The target is a PadR N-terminal domain-containing transcription regulator from Actinomycetes. Its binding site is mostly helical and draws on two stretches that lie far apart in sequence.

Target sequence: MSTPFRSSPLALTVLSLLHYRPLHPYGIQRLIRQWGKDTVVNVSQRASLYRTIERLAAAGLIAVRETGRDQLYPERTVYEITKAGRETARRWMLDMLGEPKQEYPEFPAALSHLLLLTPEEIGAALRRRADVLERDLAAMEAAAEEQRKHGLPRITSLEDEYRLAVTAAELRWLESVLADLRDGRLVWSREELMAFAAGVEASDTASAEGAASPQDAASAEGAAPQRT

Starting minibinder, 83 residues: SKKKKKKYKLLRALVKELIKKLEIEPKQGKDLLEKIEEAEKKGLKVSDAVDAVQDAAEKYNTKKLKILQKVLGKFFILFVDDN

This is the structural model for those sequences.
Amino acid sequence: MSTPFRSSPLALTVLSLLHYRPLHPYGIQRLIRQWGKDTVVNVSQRASLYRTIERLAAAGLIAVRETGRDQLYPERTVYEITKAGRETARRWMLDMLGEPKQEYPEFPAALSHLLLLTPEEIGAALRRRADVLERDLAAMEAAAEEQRKHGLPRITSLEDEYRLAVTAAELRWLESVLADLRDGRLVWSREELMAFAAGVEASDTASAEGAASPQDAASAEGAAPQRT
Amino acid sequence: SKKKKKKYKLLRALVKELIKKLEIEPKQGKDLLEKIEEAEKKGLKVSDAVDAVQDAAEKYNTKKLKILQKVLGKFFILFVDDN
């Protein structure tokens, strides 16, 4: 059994644009830029766009148009959407809107490995990120206010509203962590972490052996050897 | 052709409204509307007129005209040509 064709933001965008009219790959890329879709899909690599188009065609969601030569560009193949392509675009839209998927972004992954860094390194990196997001958020808020002042239909900017809300939430979280680092509410040391690990191990051993002998202070008095 | 005339009327009305709402400079707004008129006079597809507006707006490369391009692109389904 073959692997089903997987949806992607770029594949959906290609199908959507081909509802408009038949297009060659350069025309698709131009519309993505002109219509501002490059804020939600990555088209920086042309090879990804061409591979997506080829996969959509192989799946029968778009088809090569037989009507000769629109001869203005080296990439001459003109594609049109099929009935299956229209049906698939609707299904993908409903699935993407209705079913959250795990996307595995970089930032949470890095956050899961913070003990590779010193508190100073973490604080500096998070401060840099917060500074970038502050500038981004200010720009997003200005754009949203401009759109609101002009009375543009709200439905035309929901993706921008979403990006603003997520950015604002991330910045609030970053500022709270940075404040906790600065004010000493978030602090750790290798020694403290090792002591915690040793305590958990000791407690688990005592539970397995039944009643621990708390009066065996002699073994506790044999302080851990100095290790380097 | 009757559907085509309806779509041209819709395109013209939408672009006029965007020019007004975004406070596009009068000279730039006139240029956009002239692209629609020229395409209609030549009997072109409505999608060709939309492309001409987009290309004209892009040449100015202003913040307001980038917003116009984005919003106009959102309405593309209204301007699909019928055979």

One side of the site holds the target's H19, Y20, R21, R30, Q34 and W35, which face binder helix 3 and binder residues F76 and V80. On the other side, target H150, G151 and L152 meet the end of binder helix 1, while target T156, E159 and D160 meet helix 4.

All structures and outcomes here are computed, with each verdict resting on how a predicted interface scores and none on an experiment. Each mutant is made from, and compared with, the best binder so far, called the parent sequence.

V80->L leaves the modelled interaction about as strong as before. This loop residue rests against target Y20 as either valine or leucine, so the extra carbon finds no new partner. Elsewhere, binder D51 loses its hydrogen bond to target Y20 and binder K21 loses some packing. The parent sequence stays.

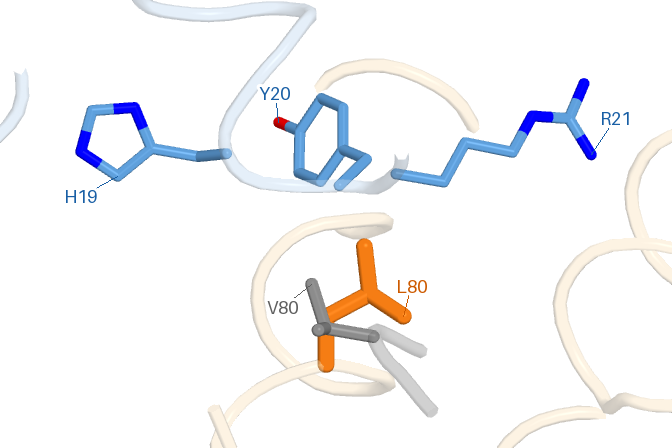
V80->L beside target H19, Y20 and R21, with the old side chain in gray, the new one in orange and target residues in blue. These views use one predicted model apiece and draw its polar contacts as dashes; the text counts only contacts that most of the models share.

L22->F/K70->E is inferior by the score. In the parent sequence, L22 of helix 1 touches target H150, and K70 of helix 4 forms salt bridges with target E159 and D160. The mutant cannot be placed reliably on the target. Repulsion between the new glutamate and those acids is a plausible cause, though the bulkier phenylalanine may contribute.

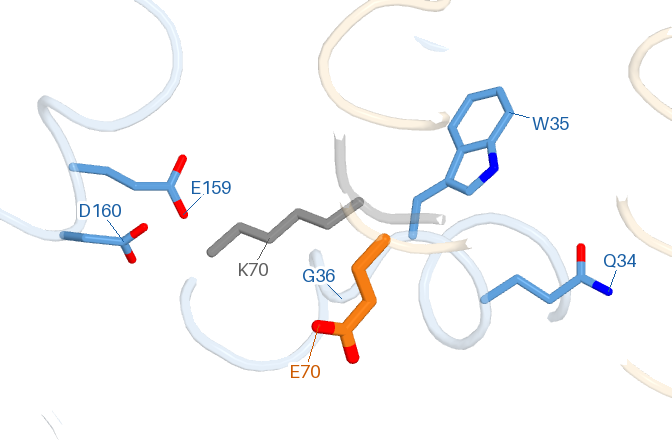
K70->E, shown with target Q34, W35, G36, E159 and D160.

K74->H/I77->Q scores level with the parent sequence and is not kept. On helix 4, histidine preserves the lysine's packing against target T156 and its hydrogen bond to that residue's backbone, while the salt bridge to target E159 becomes a hydrogen bond. Binder I77 only grazes target H19, so little seems to be lost when glutamine finds no lasting partner.

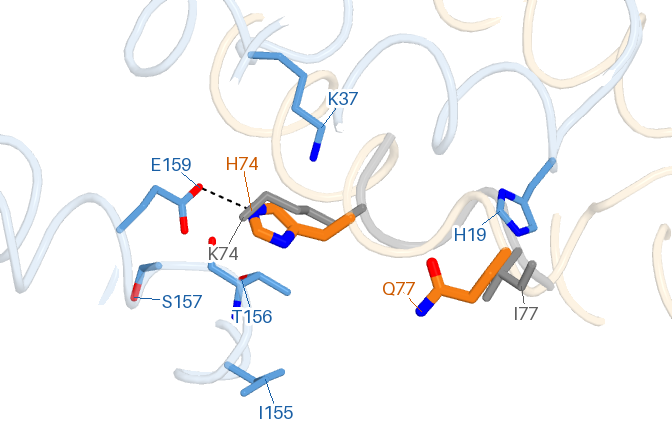
K74->H/I77->Q among target H19, K37, T156 and E159.

With L18->I/F75->W, the modelled interaction gets weaker. Binder L18, in helix 1, only brushes target L152, whereas F75, in helix 4, lies against target T156. No dependable arrangement emerges for the mutant. Tryptophan may be too large here, or the branched isoleucine may disturb its helix; the pair does not separate these possibilities.

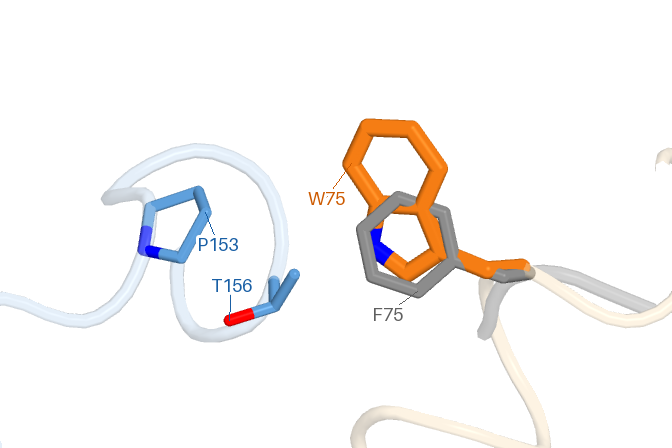
F75->W next to target P153 and T156.

Q54->E makes no appreciable difference to the score. The helix 3 glutamate still leans on target W35 and adds a hydrogen bond to it, but binder K74 now sits near the similarly charged target K37. The two effects may offset each other, and the parent sequence is retained.

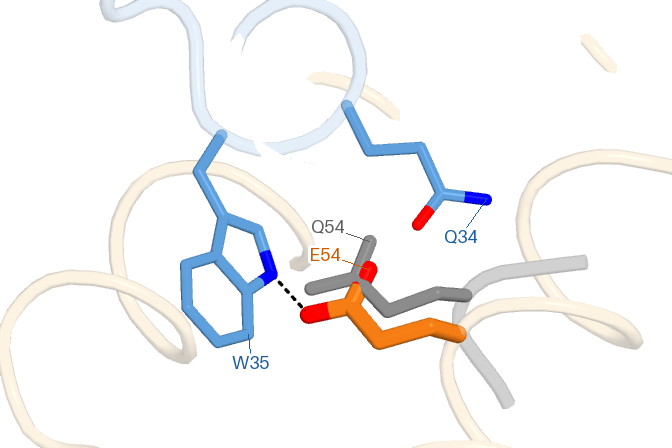
Q54->E facing target Q34 and W35.

I67->V/F75->Y, both in helix 4, ties with the parent sequence and is set aside. Position 67 remains at the fringe of target L152, and tyrosine covers target T156 as phenylalanine does. Binder F76 and I77 gain packing on target R21 and Y20, respectively, while binder S47 loses hold of target Y20 and binder D48 loses its salt bridge to target R21.

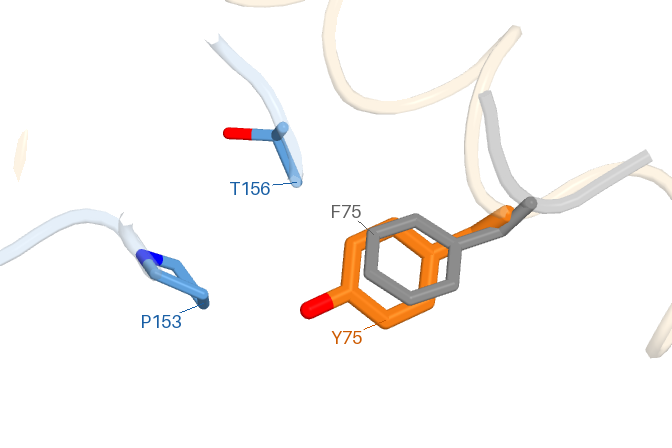
F75->Y with target P153 and T156.

For E23->Q/F76->I, predicted strength is essentially unchanged, and neither mutation is adopted. Loop position 23 touches target H150 with or without its charge. On helix 4, isoleucine keeps the phenylalanine's contacts with target Y20 and W35 but gives up target H19, which suggests that position 76 need not be aromatic.

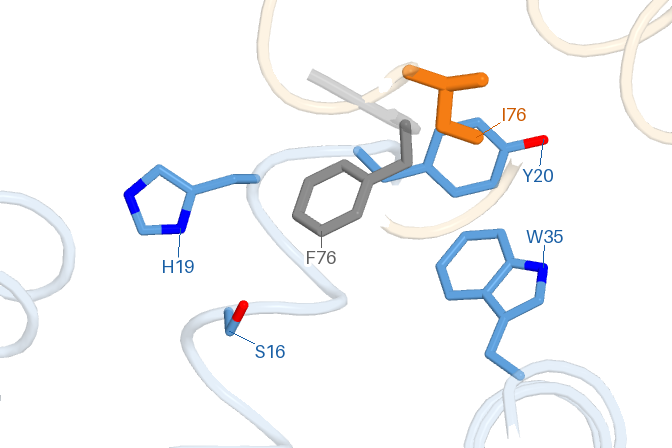
F76->I amid target S16, H19, Y20 and W35.

E23->M is neutral by the score, so the parent sequence stands. The glutamate's contact with target H150 disappears, methionine settles on nothing else, and binder K74 comes close to target K37. This loop position appears to contribute little.

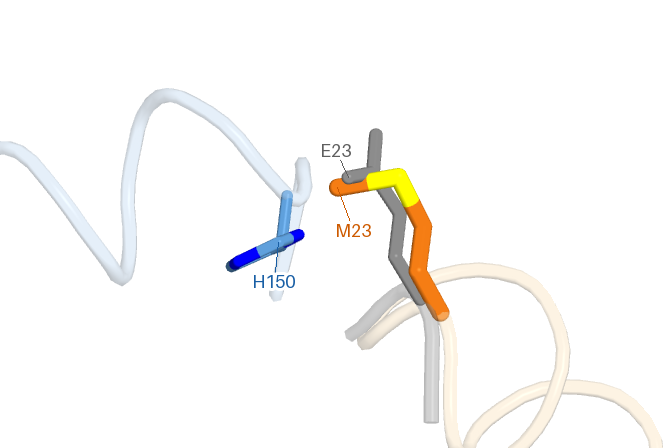
E23->M near target H150.

K21->Y/F76->L weakens the modelled interaction. Binder K21, in helix 1, makes a backbone hydrogen bond to target H150 and lies along target H150, G151 and L152, while binder F76 sits against target H19, Y20 and W35. The mutant's placement is too uncertain to read contacts from. Since position 76 tolerates isoleucine, suspicion falls on the tyrosine, without proof.

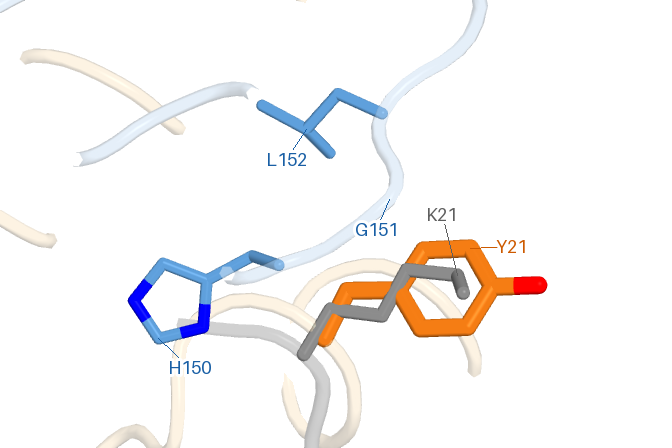
K21->Y alongside target H150, G151 and L152.

K21->Y/V50->E is also inferior by the score, again without a trustworthy model of the complex. The shared tyrosine may fit poorly where the flexible lysine follows target H150 to L152. However, the second mutation puts a charge on helix 3 where valine skims target Y20, and that could be harmful independently.

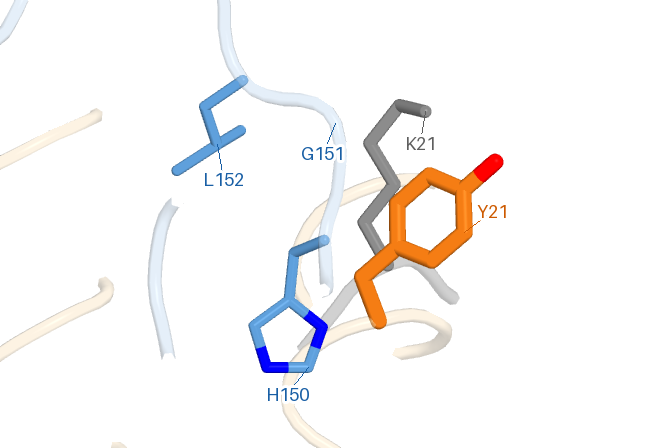
K21->Y, from the mutant that includes V50->E, with target H150, G151 and L152.

S47->Q makes the modelled interaction far stronger, and this mutant becomes the parent sequence. Serine at this helix 3 position already touches target Y20 and hydrogen-bonds to it through the binder backbone. Glutamine keeps both contacts, adds a hydrogen bond to the backbone of target Y20 and packs against target R21. Its longer reach and terminal amide probably anchor the helix better, even though binder K21 loses packing with target H150 and G151.

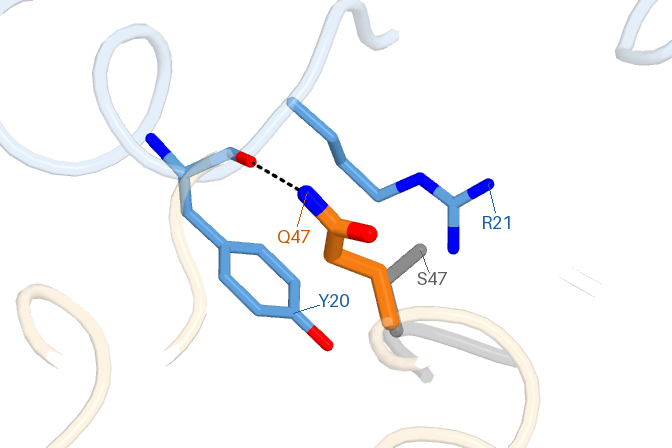
S47->Q beside target Y20 and R21.

D51->E is inferior to the new parent sequence by the score. The helix 3 glutamate keeps the aspartate's hydrogen bond and packing with target Y20 and its salt bridge with target R21, and also reaches target L31 and R30. Meanwhile, binder V50 comes off target Y20 and binder F76 off target H19. The longer acid may gain its contacts at the expense of neighbouring packing.

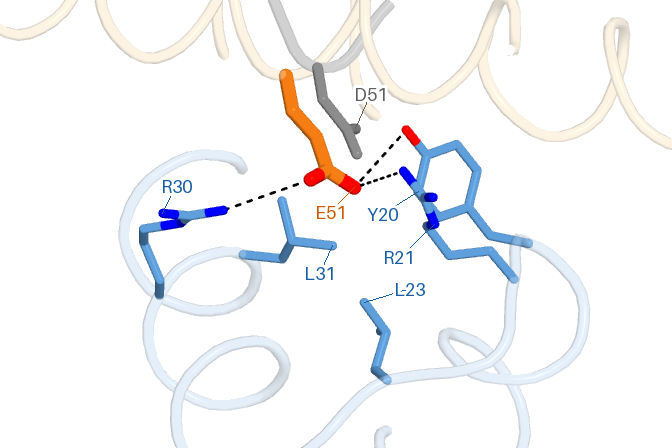
D51->E among target Y20, R21, L23, R30 and L31.

L22->I/D51->E likewise gives a weaker modelled interaction. Isoleucine meets target H150 and L152, just as leucine does in the current parent sequence. Glutamate gains no new partners this time, the same V50 and F76 contacts vanish, and binder Q47 loses its bond to the backbone of target Y20. Together, these two mutants suggest that the shorter aspartate fits better, and it stays.

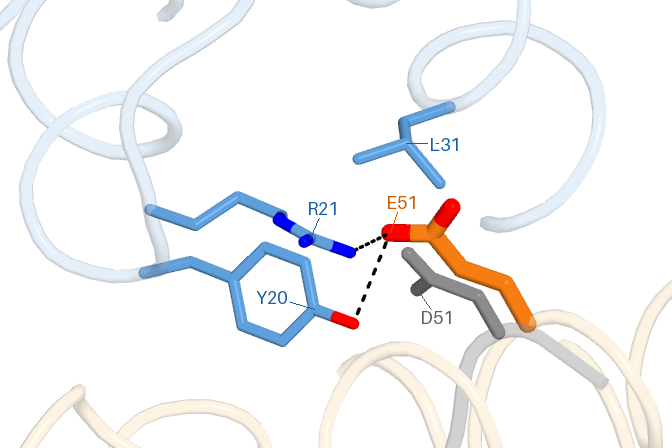
D51->E, from the mutant that includes L22->I, with target Y20, R21 and L31.

V50->M/Q54->S is superior by the score, and both helix 3 mutations are carried forward. Valine touches only target Y20, whereas methionine spans target Y20 and W35. Serine trades the glutamine's packing on target W35 for a hydrogen bond to target Q34. The smaller residue may make room for a flexible hydrophobic chain against the rings, but neither mutation is tested alone.

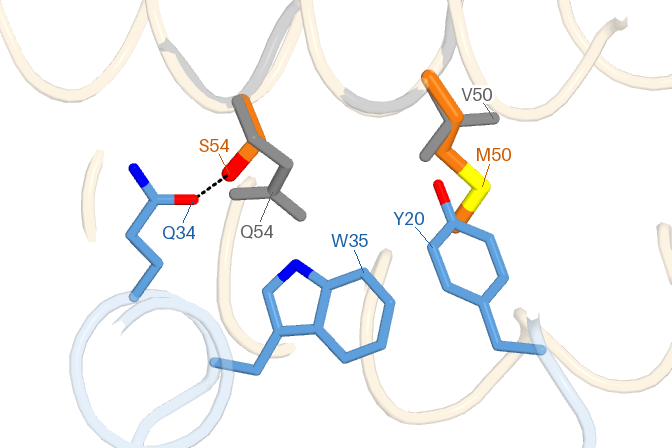
V50->M/Q54->S facing target Y20, Q34 and W35.

With F76->M/V80->A, the modelled interaction gets stronger, and the pair joins the parent sequence. Methionine keeps target Y20 and W35, leaves target H19 and reaches target S16 and L17. Alanine in the loop retains target Y20 and picks up H19. Binder E58 loses its salt bridge to target R33, while binder K74 is no longer close to target K37. Slimmer side chains may let the surfaces settle together, though the credit belongs to the pair.

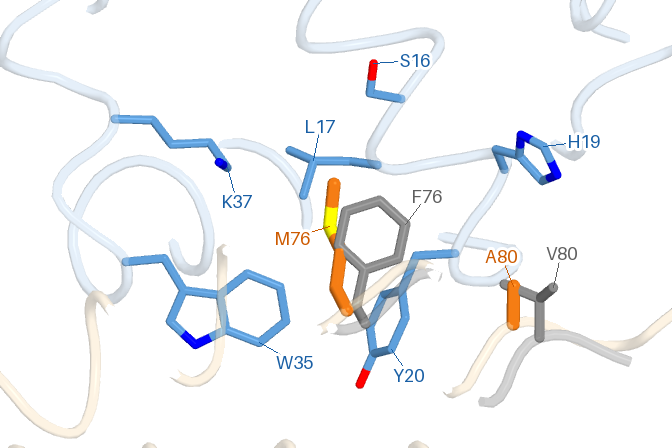
F76->M/V80->A with target S16, L17, H19, Y20 and W35.

A80->N leaves the score about where it is, so alanine remains. Asparagine holds on to target Y20 but not H19. A new salt bridge between binder D82 and target R86 may be balanced by that loss and by binder K74 returning to the vicinity of target K37.

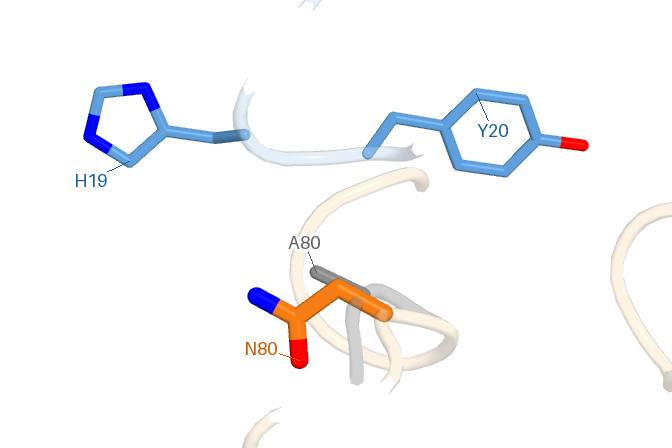
A80->N next to target H19 and Y20.

K74->L lowers the predicted strength of the interaction and is dropped. Leucine still rests on target T156, but its side chain can neither hydrogen-bond to that backbone nor pair with target E159. Binder A80 also loses target H19. Given that histidine keeps polar links to both partners in an earlier, neutral mutant, hydrogen bonding may matter more here than a full positive charge.

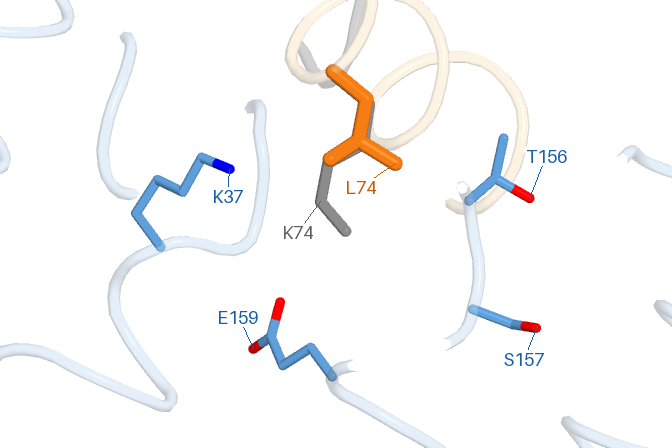
K74->L among target K37, T156, S157 and E159.

The best design overall carries S47->Q/V50->M/Q54->S/F76->M/V80->A. It is far superior to the starting binder by the score, and its interface is predicted with confidence.

Final sequence: SKKKKKKYKLLRALVKELIKKLEIEPKQGKDLLEKIEEAEKKGLKVQDAMDAVSDAAEKYNTKKLKILQKVLGKFMILFADDN

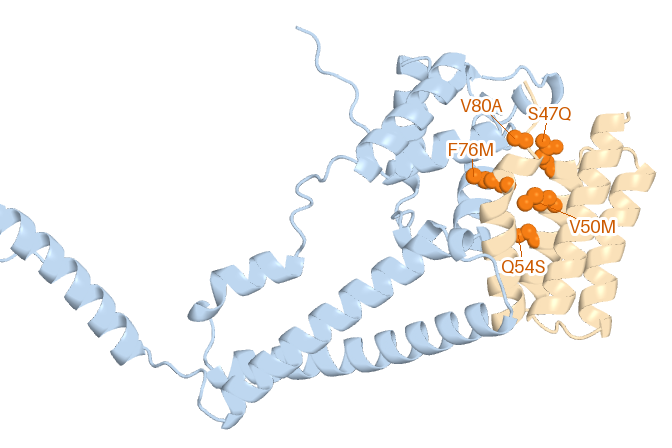
The whole final complex, with the target in pale blue, the binder in pale orange and side chains that differ from the start as orange spheres.

The predictions favor a binder that fits closely around target Y20, R21 and W35. The clearest preference is for glutamine at binder position 47, whose amide reaches the target backbone. Nearby, binder D48 and D51 pair with target R21, and position 51 does better with the shorter acid. Flexible methionines at 50 and 76 cover target Y20 and W35, each favored together with a small neighbour, serine at 54 and alanine at 80 respectively.

Across the site, the models favor keeping hydrogen-bond donors, here lysines, at binder positions 70 and 74, opposite target T156, E159 and D160. Phenylalanine or tyrosine serves at 75, and position 23 is permissive. The predictions argue against glutamate at 51 and a purely hydrophobic residue at 74. With less certainty, because each appears only in double mutants, they also disfavor tyrosine at 21, tryptophan at 75 and acids at 50 or 70.